The binder covers one face of the β-sheet of small ribosomal subunit protein bS6, from a Deltaproteobacteria bacterium, along with an adjoining loop. The sheet offers a hydrophobic patch with charged residues around its rim.

Target: MQQYETLFVLHPEVPEAHVREIIERAKKLLEGMGAQVGQVHEWGLRDLAYPIQKLRRGNYVVIEYAATGEAVRELERTLRIADEVLRYISVRAAEVTRKVRPSRRKPVRPAAVADAPATVE

Starting minibinder, 67 residues: GLDEFIAEIARGIAENPAYYDVGMKRFQAEYADKATRRELEALLEKYIGPEPARYFLMMILVAMPPQ

Backbone model:
Amino acid sequence: MQQYETLFVLHPEVPEAHVREIIERAKKLLEGMGAQVGQVHEWGLRDLAYPIQKLRRGNYVVIEYAATGEAVRELERTLRIADEVLRYISVRAAEVTRKVRPSRRKPVRPAAVADAPATVE
Amino acid sequence: GLDEFIAEIARGIAENPAYYDVGMKRFQAEYADKATRRELEALLEKYIGPEPARYFLMMILVAMPPQ
Repeated sequence: MQQYETLFVLHPEVPEAHVREIIERAKKLLEGMGAQVGQVHEWGLRDLAYPIQKLRRGNYVVIEYAATGEAVRELERTLRIADEVLRYISVRAAEVTRKVRPSRRKPVRPAAVADAPATVE
Repeated sequence: GLDEFIAEIARGIAENPAYYDVGMKRFQAEYADKATRRELEALLEKYIGPEPARYFLMMILVAMPPQ
């Protein structure tokens, strides 16, 4: 099992209740494949670095989870076919165990940031 | 350069999460036309540990048009 983060961008017109439904579905899929879901960050509506379909904003969600690569691929397959999802990217975060300092290891695409309910720092 | 920019934005985000929005506006104005996917992916690899930089880069890359 490895630590992953999947960020996905939802169409800005998707209602918050529907955003929550999409998140819940993603969590259930991951858990059904033996994954351990960590934090979920609903970052809300934010500017896109580049327009997508002429949209300038999108709803950002990040799910942190420990899973197999198979579970990541299945989540991404689900996101790919969801009409509400504009884009997604998954990265492999730093190890769940505290053994590795800055790594020369190859697989890259990595770790997590708390945002909401973020009055953090 | 872009590397130094990412580091600066990451520091700002660590102090205030709302700085993601400020950083994104500055990226759009100063780097979006010149940044390449390859360069941004290399930076994501470099900044794999620091959470603010990693997420900021992911937000950029996820929206980037396919080359």

The binder's fourth helix lies on the sheet, and its second helix meets the target's Leu48–Ile52 loop. All structures and outcomes here are computed, so experiments might show something different. Each candidate is built on the best design so far, its parent.

## Candidate 1: helices 2 and 4

Were the binder to take on Q28R and Y55R, the predicted result would be improved binding. Gln28 hydrogen-bonds to the backbone of target Leu48, whereas Arg28 forms a salt bridge with target Asp47. Tyr55 hydrogen-bonds to target Glu5, whereas Arg55 pairs with both Glu5 and Glu64 and still lies against Trp43. The pose shifts, bringing binder Ile48 onto target Val91. Matching the acidic rim plausibly helps, though neither mutation is isolated. This becomes the parent.

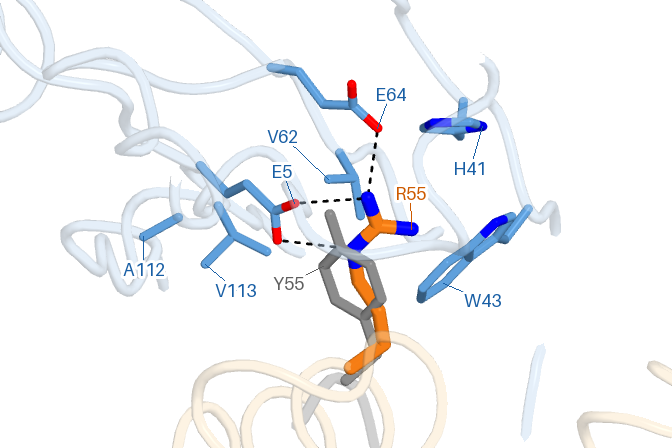
Y55R, with the old side chain gray, the new one orange, and target residues including Glu5, Trp43 and Glu64 blue. These views use one predicted model apiece and draw its polar contacts as dashes; only those that persist from model to model count as bonds in the text.

## Candidate 2: positions 39 and 51

E39Q with E51R is likely neutral for binding. Position 39 makes no lasting contact as either residue. Arg51 removes a negative charge near target Glu64 but only grazes Glu5, Pro110 and Ala111. The parent stays.

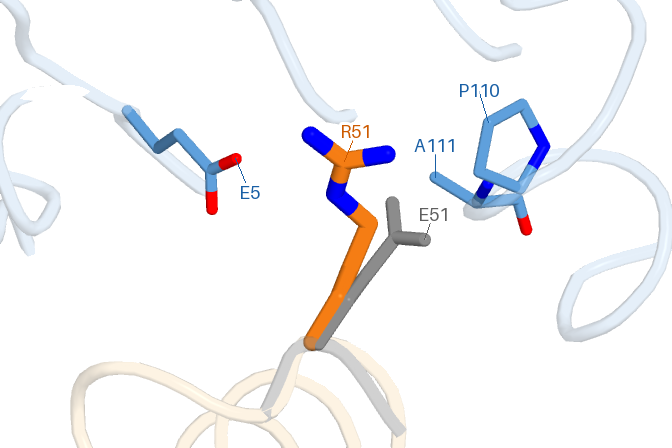
E51R near target Glu5, Pro110 and Ala111, with the old binder superimposed on the new pose.

## Candidate 3: positions 28 and 35

With R28L and A35V, expected affinity is severely compromised. No reliable pose emerges. Leucine cannot replace Arg28's salt bridge to target Asp47, a plausible cause, although valine also adds bulk where binder Ala35 brushes target Tyr50.

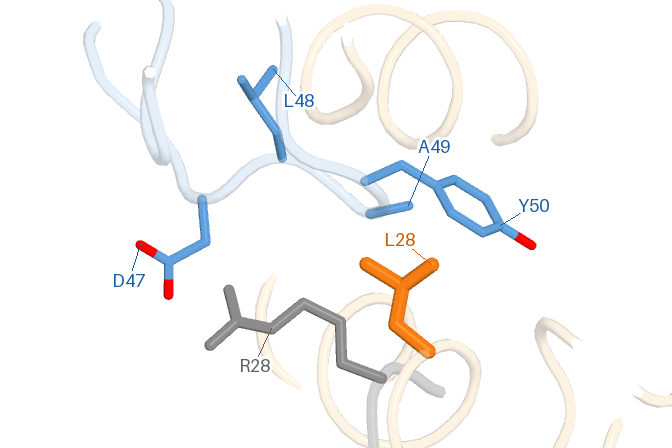
R28L overlaid on the parent's pose, beside target Asp47 and Ala49.

## Candidate 4: positions 28 and 63

The prediction for R28F with A63T is, in short, much worse. The binder cannot be placed with confidence. Phenylalanine gives up the charge facing target Asp47, while branched threonine may crowd the spot where Ala63 nestles against target Leu48, Tyr50 and Ile52.

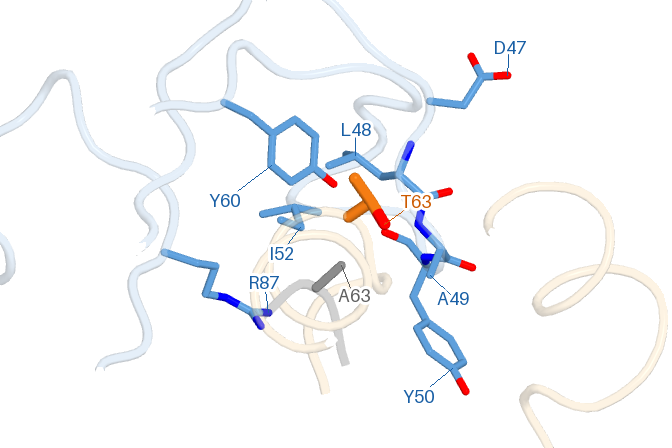
A63T overlaid on the parent's pose, among target Leu48, Tyr50 and Ile52.

## Candidate 5: along helix 4

The binder bearing R55L and V62L is predicted to stick far less well than its parent. Leu55 keeps target Trp43 but loses the salt bridges to Glu5 and Glu64. Leu62 reaches further, to target Phe8 and Tyr60, yet drops the backbone hydrogen bond to Arg87. In the shifted pose, binder Met58 also leaves target Ile89. Extra hydrophobic bulk apparently cannot offset these losses.

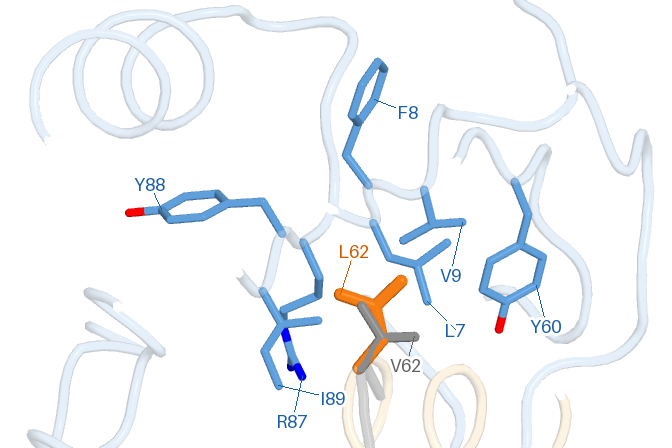
V62L among target Leu7, Val9, Arg87 and Ile89, with the old binder superimposed on the new pose.

## Candidate 6: positions 20, 21 and 55

All told, the Y20F, D21F and R55K variant is computed to bind far more weakly. It has no dependable pose. Phe21 cannot keep Asp21's salt bridge with target Arg46, and Phe20 removes a hydroxyl near target Trp43. Lys55 stays positive but may span target Glu5 and Glu64 less well than arginine's broad tip.

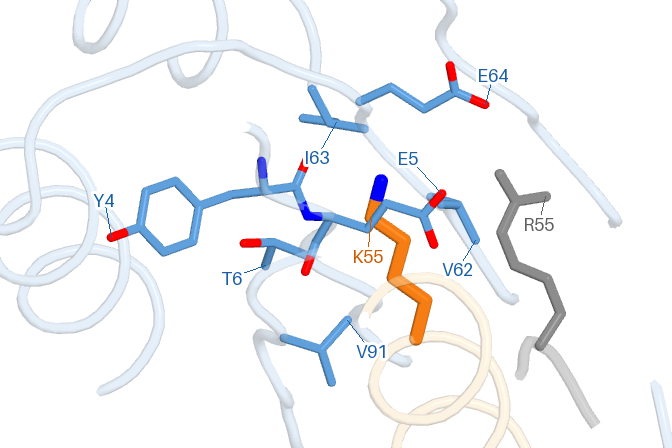
R55K overlaid on the parent's pose, near target Glu5 and Glu64.

## Candidate 7: positions 28 and 62

Introducing R28Y and V62Y would bring a large predicted loss of binding. No convincing complex forms. Binder Val62 sits among target Leu7, Val9, Arg87, Tyr88 and Ile89, where tyrosine is probably too big. The salt bridge from position 28 is sacrificed as well.

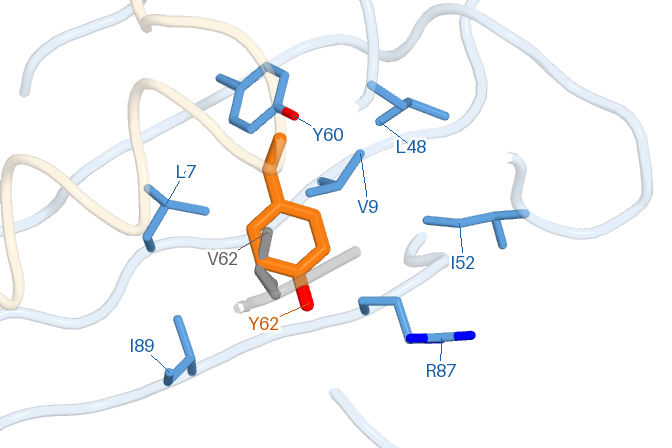
V62Y overlaid on the parent's pose, among target Leu7, Val9 and Ile89.

## Candidate 8: helix 2 and the tail

Y20K, P65H and P66L together are likely very detrimental to binding. The pose becomes uncertain. In the parent, Tyr20 rests on target Trp43, Pro65 lies on Tyr50, and Pro66 skims Arg87. Replacing both prolines may loosen the tail, and Lys20 trades an aromatic contact for a charge.

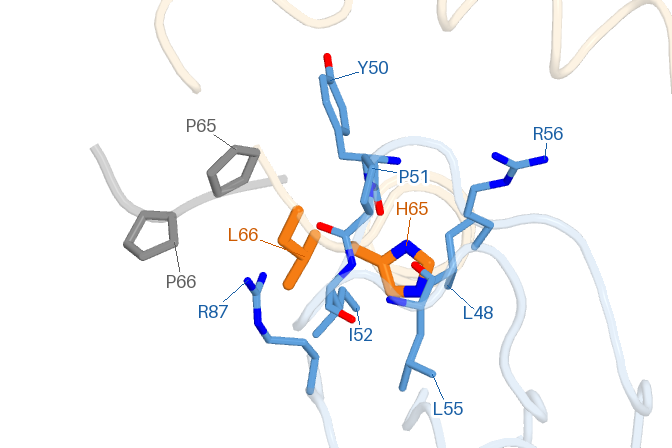
P65H and P66L overlaid on the parent's pose, near target Tyr50 and Arg87.

## Candidate 9: positions 48 and 63

Predicted affinity drops sharply with I48L and A63K. No trustworthy placement is found. Leucine reshapes binder Ile48's contact with target Val91 and Ala93. I suspect Lys63 more, since it puts a long, charged chain in alanine's niche against the target loop, but the pair cannot be separated.

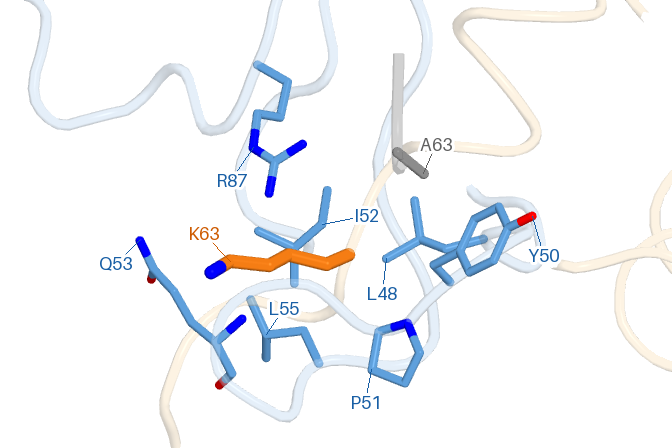
A63K overlaid on the parent's pose, near target Leu48, Tyr50 and Ile52.

## Candidate 10: positions 44 and 54

In a word, the forecast for L44M with R54H is worse. Position 44 only grazes target Val91 either way. His54 offers target Glu5 a hydrogen bond in place of Arg54's salt bridge, presumably a poorer match for a carboxylate. The pose shifts, and binder Ile48 leaves Val91.

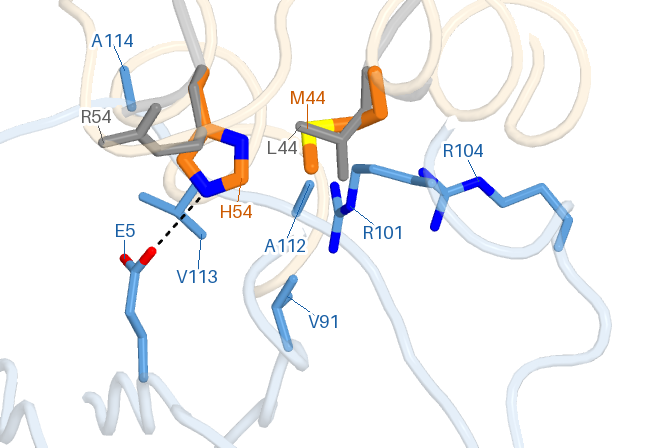
R54H and L44M near target Glu5 and Val91, with the old binder superimposed on the new pose.

## Candidate 11: positions 28, 35 and 66

A binder carrying R28Y, A35L and P66Y is expected to hold on far more poorly than the parent. Its position is unresolved. Larger side chains replace light contacts with target Tyr50 and Arg87, and target Asp47 again loses its partner, a recurring suspect that is never tested alone.

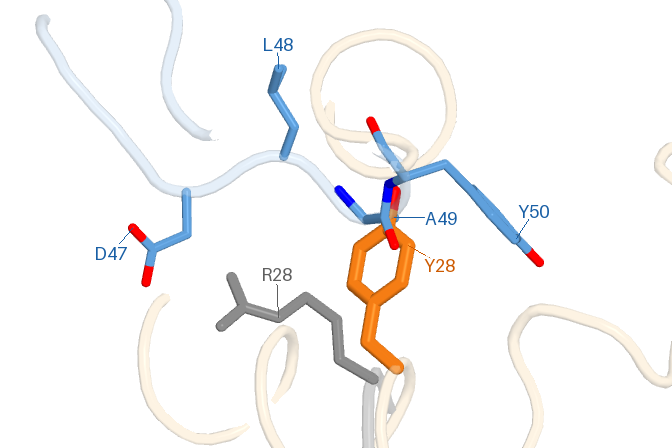
R28Y overlaid on the parent's pose, beside target Asp47 and Ala49.

## Candidate 12: positions 21, 48 and 62

Overall, the D21E, I48T and V62I variant binds more weakly in the prediction. Glu21 keeps the salt bridge to target Arg46. Ile62 retains its backbone hydrogen bond and adds target Phe8 and Tyr60, while Thr48 exchanges target Val91 and Ala93 for Ala94. The pose moves and binder Arg54 loses its salt bridge to target Glu5, so even conservative changes may disturb distant contacts.

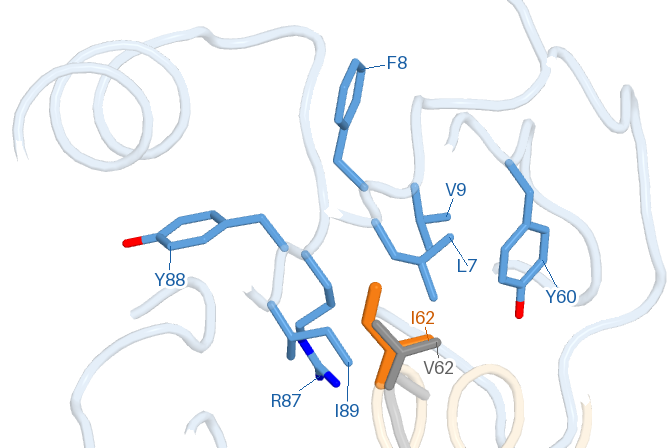
V62I among target Leu7, Phe8, Val9 and Tyr60, with the old binder superimposed on the new pose.

## Candidate 13: the methionines at 24 and 58

Were M24F and M58H adopted, modelled binding would suffer greatly. No pose is assigned with confidence. Met24 lies along target Asp47, Leu48 and Ala49, and Met58 covers Leu7, Ile89 and Val91. Rigid rings probably fit less well than flexible methionine, and histidine brings polarity to a greasy patch.

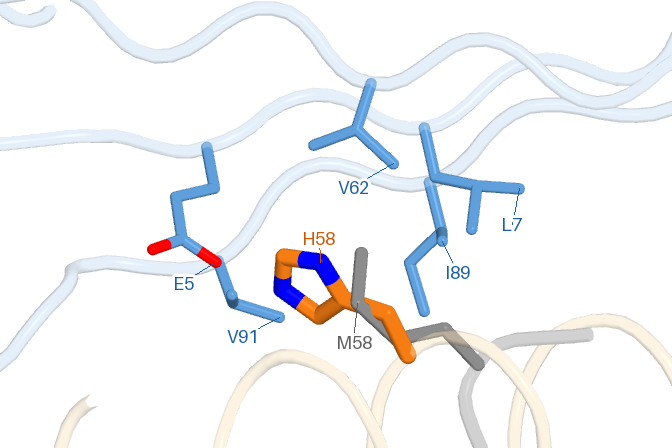
M58H with target Glu5, Leu7, Ile89 and Val91.

## Candidate 14: positions 12, 50 and 51

G12R, P50N and E51R together are likely beneficial for binding. None of the new side chains touches the target steadily, so the contacts do not explain the gain. Removing Glu51 relieves a like-charge approach to target Glu64, but that mutation gave no benefit alongside E39Q. Effects on the binder's own fold or overall charge are possible. This becomes the parent.

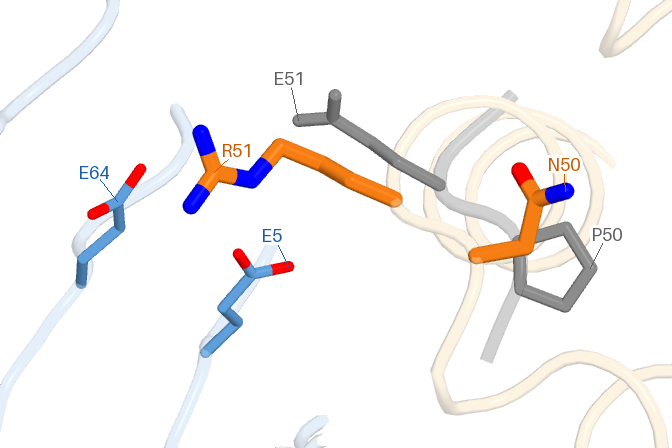
E51R and P50N with target Glu5 and Glu64.

## Candidate 15: positions 35 and 40

Expected affinity is essentially unaltered by A35G and L40F. Gly35 gives up alanine's faint contact with target Tyr50, and Phe40 only skirts that ring, as leucine does. Both positions seem peripheral, although the pose shifts and binder Ile60 leaves target Ala49. The parent stays.

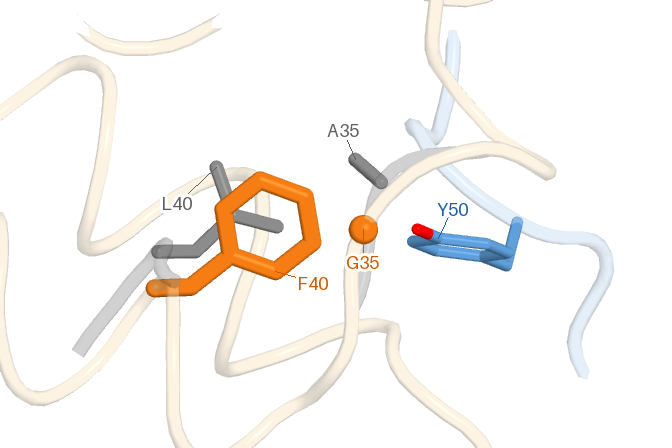
L40F and A35G with target Tyr50.

## Candidate 16: positions 27 and 59

I would sum up the prediction for F27H with M59W as far worse. There is no credible pose. Phe27 covers target Ala49 and Tyr50, which probably suit histidine less well. Met59 fits against target Trp43 and Tyr60, where tryptophan may lack room.

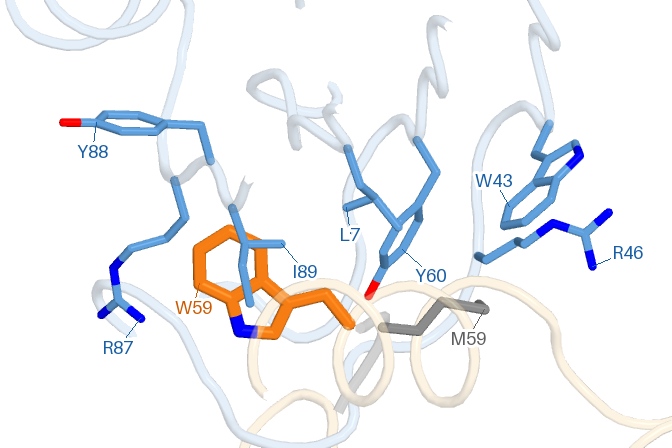
M59W overlaid on the parent's pose, near target Trp43 and Tyr60.

## Candidate 17: positions 48 and 66

With I48A and P66D, the binder is predicted to stick about as well as its parent. Ala48 loses target Val91 and just reaches Ala93. In a shifted pose, Asp66 swaps proline's slight contact with target Arg87 for a salt bridge to Arg104. The effects may cancel, or both may be small. Neither mutation is kept.

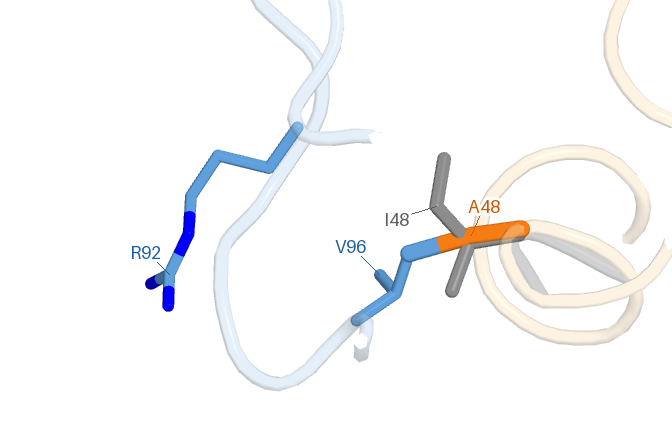
I48A near target Arg92 and Val96, with the old binder superimposed on the new pose.

## Candidate 18: helix 2 and the end of helix 4

On balance, the R28K and A63S variant is computed to bind much like the parent. Lys28 preserves the salt bridge to target Asp47 and hydrogen-bonds to the Leu48 backbone. Ser63 loses alanine's backbone hydrogen bond to target Arg87 but bonds to the backbone of Ala49 and Tyr50. Keeping position 28 positive and position 63 small appears sufficient here. The parent stays.

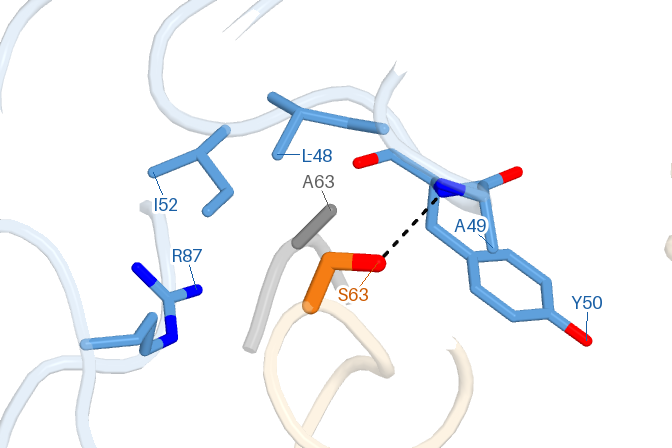
A63S with target Leu48, Ala49, Tyr50, Ile52 and Arg87.

## What this target wants

The best design is candidate 14, carrying Q28R, Y55R, G12R, P50N and E51R. It has a confidently modelled interface and is predicted to bind far better than the starting design.

Final sequence: GLDEFIAEIARRIAENPAYYDVGMKRFRAEYADKATRRELEALLEKYIGNRPARRFLMMILVAMPPQ

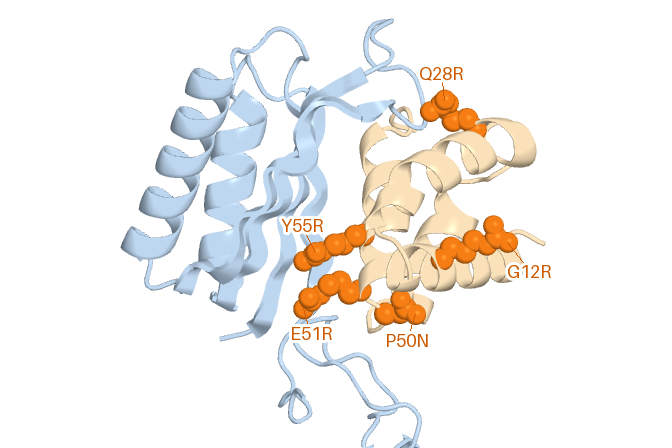
The final complex, with the target pale blue, the binder pale orange, and side chains that differ from the start as orange spheres.

The predictions favor a closely fitted hydrophobic center. On the sheet, that means binder Met58 and Val62 over target Leu7, Val9, Ile89 and Val91, with Met59 against target Trp43 and Tyr60. At the target's Ala49 and Tyr50, they favor binder Met24, Phe27 and Pro65, plus a small alanine or serine at 63.

Around the rim they favor complementary charges: arginine or lysine at 28 for target Asp47, arginines at 54 and 55 for target Glu5 and Glu64, and an acid at 21 for target Arg46. They disfavor replacing those charges with hydrophobic residues, enlarging 59, 62 or 63, and putting polar rings at 27 or 58. Because the mutations always come in groups, each of these preferences remains an inference.